Mutating a nanobody against a Sulfurovum beta-lactamase

The target is a beta-lactamase from Sulfurovum, or possibly one domain of it: MKRSLTRCSVSSVWESKMQDIEIYILGGLALFTLWFIRHTINYYYGQKRKLKQLHRFAKEGDLEAQQHLAKRYRRGDMVRKSCEQAAFWYQRAAFSGDEEAKGFLQQFFENHKKRC

The starting binder is a 125-residue nanobody: QVQLVESGGGVVQPGRSLRLSCAASGSISNILFMGWYRQAPGKQRELVASINTKNGETNYADSVKGRFTISRDNSKNTMYLQMNSLKPEDTAVYYCYALAIDYDGDDDDTIHFYWGQGTQVTVSS

Predicted complex (target, then binder):
């Protein structure tokens, strides 16, 4: 009688504690998942907005924006890599004496190719 | 598609002048930049000059600034390079190029590069 009641009571309490632990673990995973999703979304849209501002300034003729945008297209940094886009944005910098832009454009013209 | 045809190359004495022409044909409405580059024997290709077809802004390499003038005839879609006070170091094959853009309103604009076959310019006494 004593062992049977003690075993039932201990088993029921231990299953209840295991269920509580599982609920806390699931709750923690849900909170982390929501935090991770929110953090990732905020980072992505922050980078996307910065890239849109960079394009706007480059189109308005800002030389530093043009150099930065060319580097992004050369590396594929938050944009699809495109040697043609990099060449397009490097032109003013090349004439202003930027050796990186000159070197890139010289190779781009010599190869008549998309590689950079 | 854009086709570029260069003309006006030749052999001249130092101090003389030449005018290069580059006629663009085909789908030319999207051309934003036109220009010239050159390659001397045994040397790397060098940008010479460019012109923005929308605002007329020009750029020149330091080696040709003050001697060369790039211009464009909007009615003919022809670009010119007036080369004055030619020096033996200007001897090269001169290539016309064009940059066209297809706008899509975002960072995914399509850029097309076109270039011609080149015209020889030789400056010797």
């Amino acid at each position: 009688m004593k062992r049977s009641l003690t075993r039932c009571s201990v088993s029921s309490v231990w299953e209840s504690k295991m269920q509580d632990i599982e609920i806390y673990i699931l709750g923690g995973l849900a909170l982390f998942t929501l935090w991770f999703i929110r953090h990732t979304i905020n980072y992505y849209y922050g980078q996307k907005r910065k890239l849109k501002q960079l394009h706007r300034f480059a189109k308005e003729g800002d030389l530093e924006a043009q150099q930065h945008l060319a580097k992004r297209y050369r590396r594929g940094d938050m944009v699809r890599k495109s040697c043609e886009q990099a060449a397009f944005w490097y032109q003013r910098a090349a004439f202003s004496g930027d050796e990186e832009a000159k070197g890139f454009l010289q190779q781009f013209f010599e190869n008549h190719k998309k590689r950079c | 598609q854009v086709q570029l045809v260069e003309s006006g190359g030749g052999v001249v004495q130092p101090g003389r002048s030449l005018r290069l022409s580059c006629a663009a044909s085909g789908s030319i409405s999207n051309i934003l930049f036109m220009g010239w580059y050159r390659q001397a024997p045994g040397k790397q290709r060098e940008l010479v000059a460019s012109i923005n077809t929308k605002n007329g802004e020009t750029n020149y390499a330091d080696s040709v600034k003050g001697r060369f003038t790039i211009s464009r005839d909007n009615s003919k879609n022809t670009m010119y390079l007036q080369m004055n006070s030619l020096k033996p170091e200007d001897t090269a094959v001169y290539y016309c190029y064009a940059l066209a853009i297809d706008y899509d309103g975002d960072d995914d604009d399509t850029i097309h590069f076109y270039w011609g076959q080149g015209t020889q310019v030789t400056v010797s006494s």

The site is mostly helical. Target residues Phe88, Phe95, Phe108 and Phe109 offer a broad aromatic surface, with polar Gln91 among them and charged Lys59 and Arg92 nearby. The nanobody meets it with all three CDR loops and with framework residues, including Tyr37, Arg45 and Leu47. Numbering is sequential along each chain and follows no antibody scheme. All structures and binding changes here are computed predictions, not measurements. Each mutant is built on the current lead, the best design up to that point.

The first mutant combines E57W in CDR2 with D107P in CDR3, and computed binding goes down. Binder Glu57 forms a salt bridge with target Arg92, which tryptophan cannot replace, while Asp107 only grazes target His55. The mutant has no reliable modelled pose, so the missing charge is a plausible cause, but so is proline's restriction of the loop.

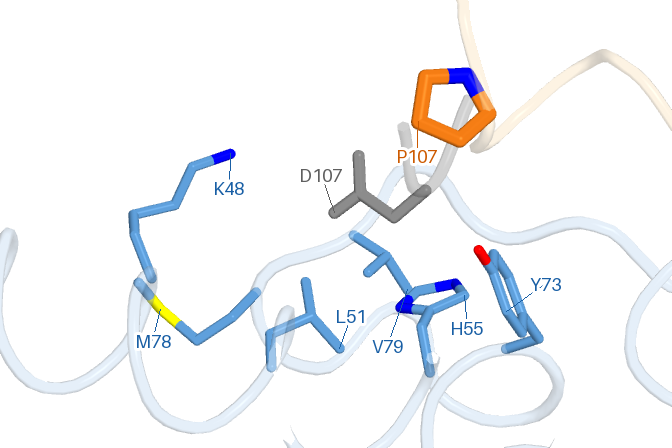
D107P, with the old side chain in gray, the new one in orange and target residues, including Leu51, His55 and Tyr73, in blue. These views use one predicted model apiece and draw its polar contacts as dashes; the text follows the consensus of the predictions, so the two can differ.

With S50N in CDR2, predicted affinity rises. Serine rests against target Phe95. Asparagine keeps that contact, and its longer side chain also hydrogen bonds to target Gln91. Pairing two amides beside an aromatic ring probably accounts for the gain, and this mutant becomes the current lead.

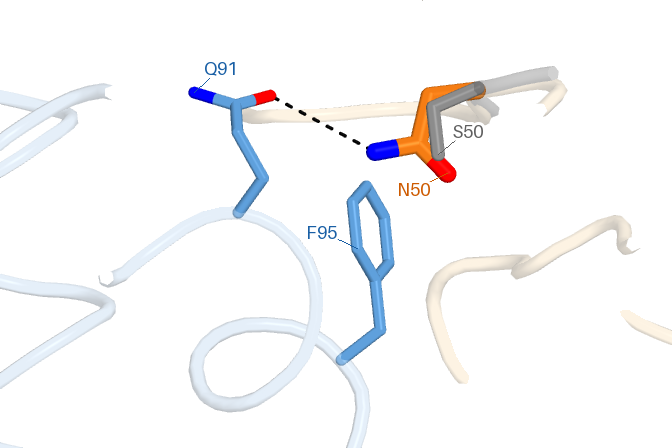
S50N beside target Gln91 and Phe95.

N50Y together with D109G in CDR3 is predicted to bind worse. Tyrosine lies against target Gln91 and Phe95 but lacks asparagine's hydrogen bond. Glycine keeps the backbone hydrogen bond to target Gln85 while giving up the salt bridge to Lys59. The bridge from binder Glu57 to target Arg92 disappears too, so several polar losses may share the blame.

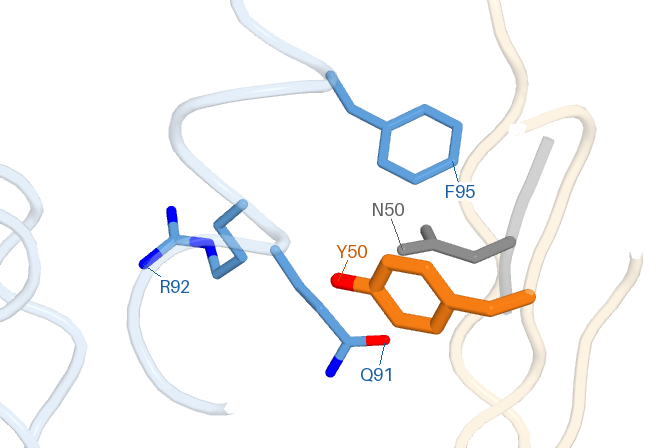
N50Y with target Gln91, Arg92 and Phe95.

Next comes Y97F in CDR3, and predicted binding is weaker. The ring still touches target Phe109, but without its hydroxyl it can only lean on Gln91 instead of hydrogen bonding to it. Binder Arg45 also loses hydrogen bonds to target Glu110 and His112, which suggests that the hydroxyl helps seat this version of the nanobody.

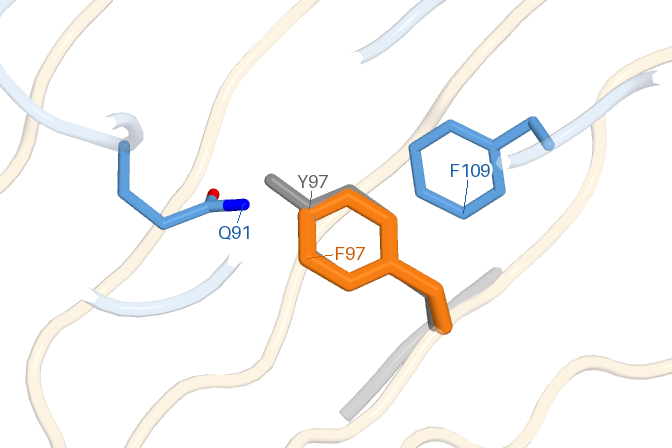
Y97F next to target Gln91 and Phe109.

Pairing D107N with F113L, both in CDR3, makes predicted affinity fall. In the current lead, Asp107 hardly reaches target Lys59, whereas Phe113 nestles against target Ala87, Phe108 and Phe109. Leucine may fill that space less well, but the mutant cannot be placed with confidence and the two effects are not separated.

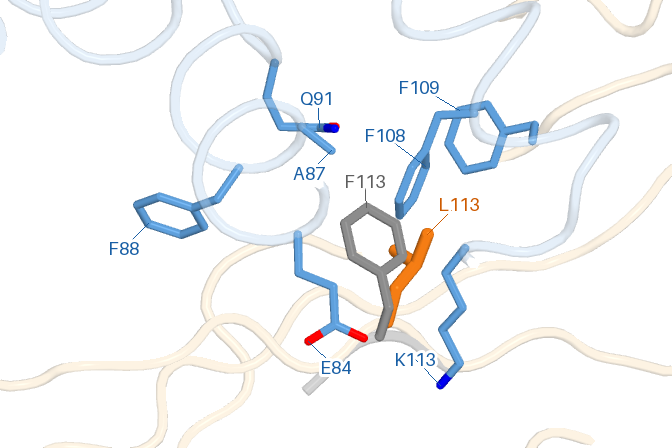
F113L laid onto the earlier design's pose, near target Ala87, Phe108 and Phe109.

For E57L alone, computed binding goes down. Leucine is close to glutamate in size but has no charge to offer target Arg92. The pose is uncertain, yet this result and the earlier mutant containing E57W both fit the idea that the salt bridge matters.

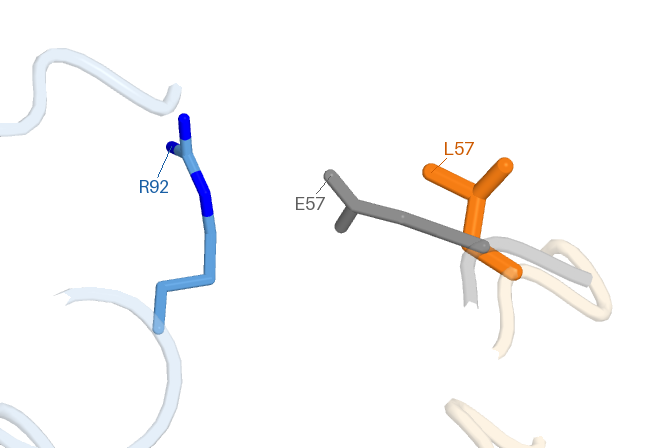
E57L opposite target Arg92.

The mutant carrying N50K and, in CDR3, I111N is predicted to bind far worse. Lysine replaces the amide that bonds to target Gln91 and may bring a positive charge close to Arg92. Asparagine replaces a hydrophobic side chain lying across target Glu84, Gln85 and Phe88. Either could be costly, and there is no dependable pose to help decide.

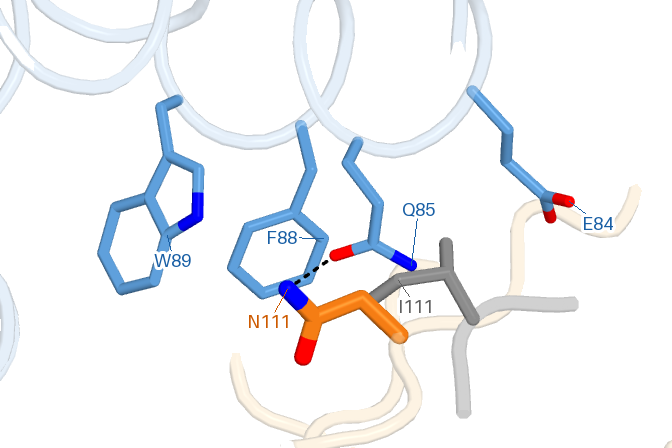
I111N among target Glu84, Gln85, Phe88 and Trp89.

Combining N59F in CDR2 with I111H gives weaker predicted binding. In the current lead, Asn59 touches target Phe95, which might seem a good partner for another ring. However, phenylalanine needs more room, and histidine is flatter and more polar than the isoleucine against target Phe88. With the pose unresolved, a poor fit at either position remains conjecture.

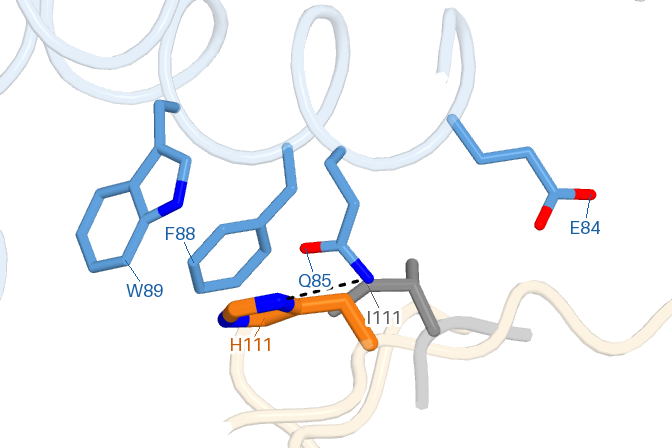
I111H with target Glu84, Gln85, Phe88 and Trp89.

With F33W in CDR1, computed binding goes up. Phenylalanine contacts only target Phe88, while the larger indole spans Phe88, Gln91 and Arg92. Nearby, binder Asn50 gains a hydrogen bond to the backbone of target Gln91, and binder Glu57 settles against target Arg92. Wider coverage of this helix likely explains the improvement, and Trp33 joins Asn50 in the current lead.

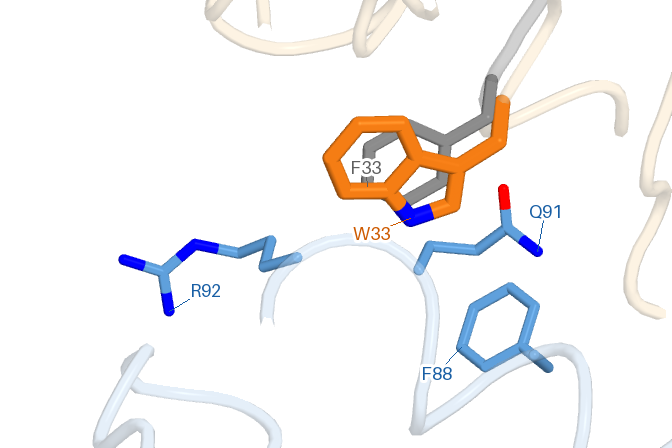
F33W alongside target Phe88, Gln91 and Arg92.

When N50E and F113W are made together, predicted affinity falls. Glu50 still hydrogen bonds to target Gln91, though no longer to its backbone, and adds a salt bridge to Arg92. Trp113 keeps target Phe108 and Phe109 and extends to Glu84, Ala87 and Gln91. Elsewhere, however, binder Leu32 leaves target Phe88, binder Trp33 leaves target Gln91, and binder Arg45 loses its bond to the target Phe109 backbone. The local gains may come at the expense of the overall fit.

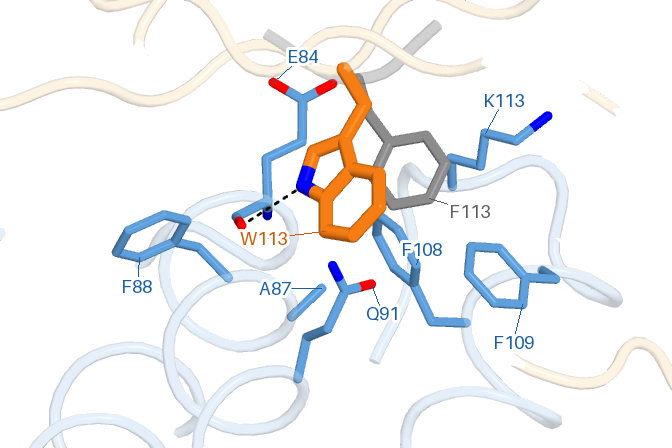
F113W amid target residues including Glu84, Ala87, Gln91, Phe108 and Phe109.

L32E in CDR1 plus T110V in CDR3 is predicted to bind better. Glu32 lies against target Phe88 just as leucine does, and Val110 brushes target Gln85, where threonine has no lasting contact. Binder Ile101 now reaches target Phe88, and binder Phe113 reaches target His112. CDR3 may have settled differently, but the contacts do not clearly explain the gain. Both mutations are carried forward.

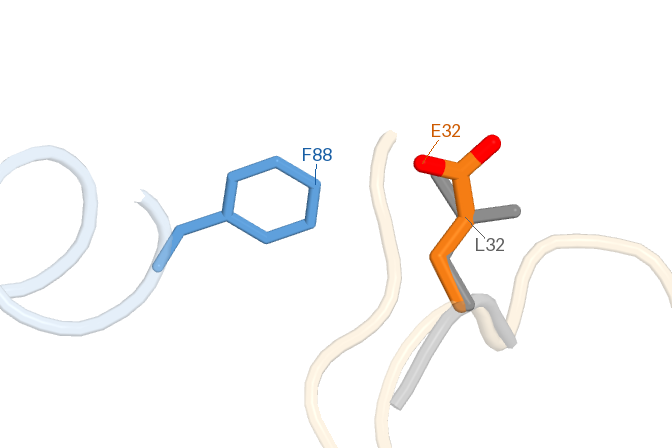
L32E beside target Phe88.

Y97F returns, this time with F113P, and predicted binding is about the same. Position 97 again loses its hydrogen bond to target Gln91. Proline keeps contact with target Phe108 and trades Phe109 and His112 for the target's Glu84 and Lys113. Either proline compensates or the hydroxyl matters less in this background. The current lead keeps Tyr97 and Phe113.

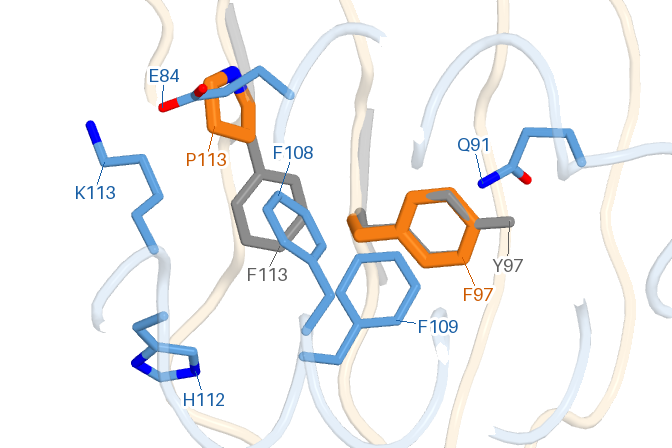
F113P and Y97F with target residues including Glu84, Gln91, Phe108 and Phe109.

For L99F and D109W, both in CDR3, predicted binding is stronger. Leu99 touches target Phe88 and Gln91, and phenylalanine adds Ala87 and Phe108. Trp109 gives up the salt bridge to target Lys59 but lies against that lysine, Phe88 and Trp89, keeping the backbone hydrogen bond to Gln85. Burying more nonpolar surface probably outweighs the lost charge pair, although neither mutation can be credited alone. Both enter the current lead.

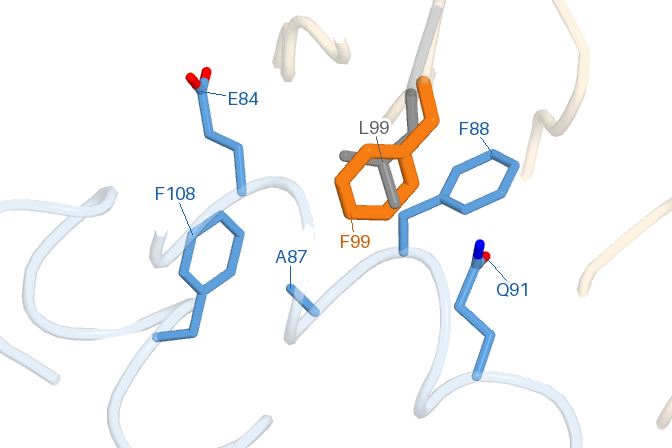
L99F among target Glu84, Ala87, Phe88, Gln91 and Phe108.

D107Y with F113H leaves predicted affinity essentially unchanged. Where Asp107 only skims the target, tyrosine rests on its Leu51, Lys52 and His55. His113 keeps phenylalanine's neighbors and adds target His112, but loses a backbone hydrogen bond to Glu84. Binder Trp109 also slips off target Phe88. Gains and losses may cancel, and neither mutation is kept.

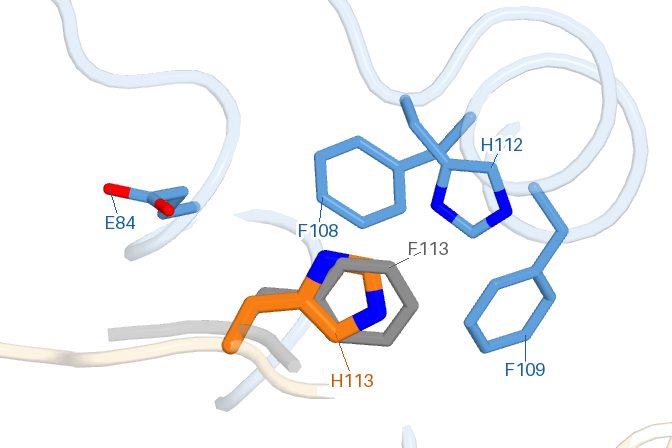
F113H near target Glu84, Phe108, Phe109 and His112.

With F99Y, computed binding goes down sharply. The ring still meets target Ala87, Phe88 and Gln91 but loses Phe108, and binder Tyr37 no longer hydrogen bonds to target His112. The added hydroxyl makes no hydrogen bond to the target. A likely explanation is that this snug, largely nonpolar spot has no room for it and cannot repay the cost of stripping away its water. Phe99 stays.

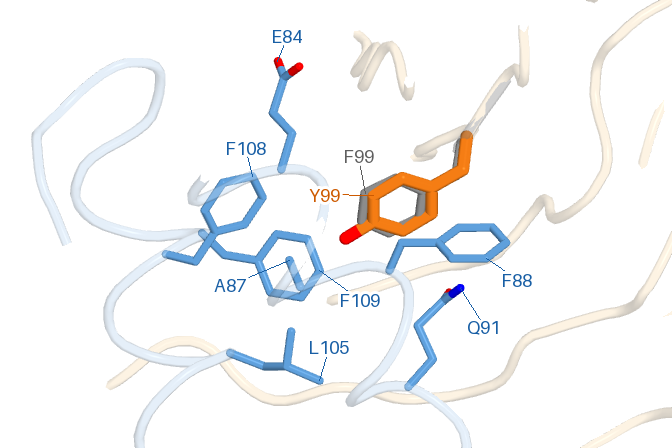
F99Y with target residues including Ala87, Phe88, Gln91 and Phe108.

W33F restores the original CDR1 side chain at that position, and predicted binding holds about level. Phenylalanine keeps target Phe88 and Gln91 and loses only Arg92. Tryptophan's earlier advantage thus seems to depend on its surroundings, perhaps because later mutations supply other contacts with the same helix. The current lead retains Trp33.

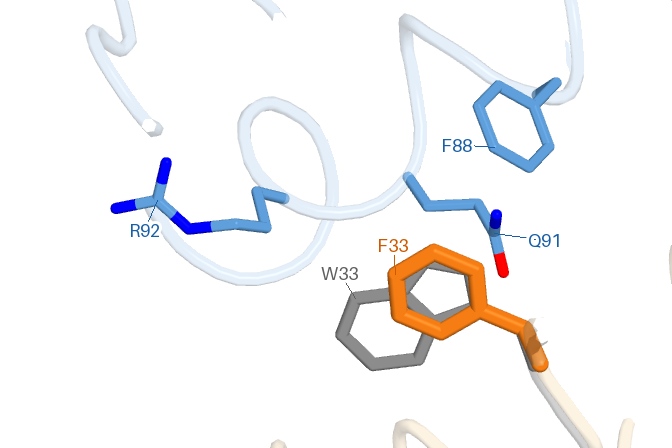
W33F beside target Phe88, Gln91 and Arg92.

The best design overall carries L32E, F33W, S50N, L99F, D109W and T110V. It is predicted to bind far better than the starting nanobody, and its interface is modelled with confidence.

Its sequence is: QVQLVESGGGVVQPGRSLRLSCAASGSISNIEWMGWYRQAPGKQRELVANINTKNGETNYADSVKGRFTISRDNSKNTMYLQMNSLKPEDTAVYYCYAFAIDYDGDDDWVIHFYWGQGTQVTVSS

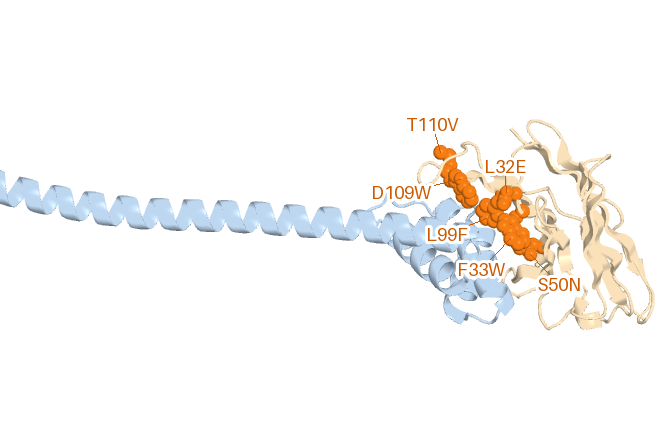
The whole final complex, with the target in pale blue, the binder in pale orange and the side chains that differ from the start as orange spheres.

Against this target, the predictions favor a binder that covers the aromatic surface with nonpolar side chains. Target Phe88 is the hub, surrounded by binder Trp33, Phe99, Ile101, Trp109 and Ile111. Position 99 does best with a ring that has no hydroxyl, while position 33 accepts phenylalanine or tryptophan once the other mutations are present. Binder Phe113 and framework residues Tyr37, Arg45 and Leu47 cover the neighboring patch around target Phe109, with Arg45 also supplying hydrogen bonds.

The predictions also favor a few well-placed polar partners: a compact amide at binder position 50 for target Gln91, and an acid at 57 for target Arg92. Tyrosine at 97 gives Gln91 another hydrogen bond, though its value depends on context. The clearest things to avoid are a hydroxyl on the ring at 99 and a hydrophobic replacement at 57. Bulky or charged residues at 50 and polar ones at 111 also look unfavorable for predicted binding, although that evidence comes only from double mutants.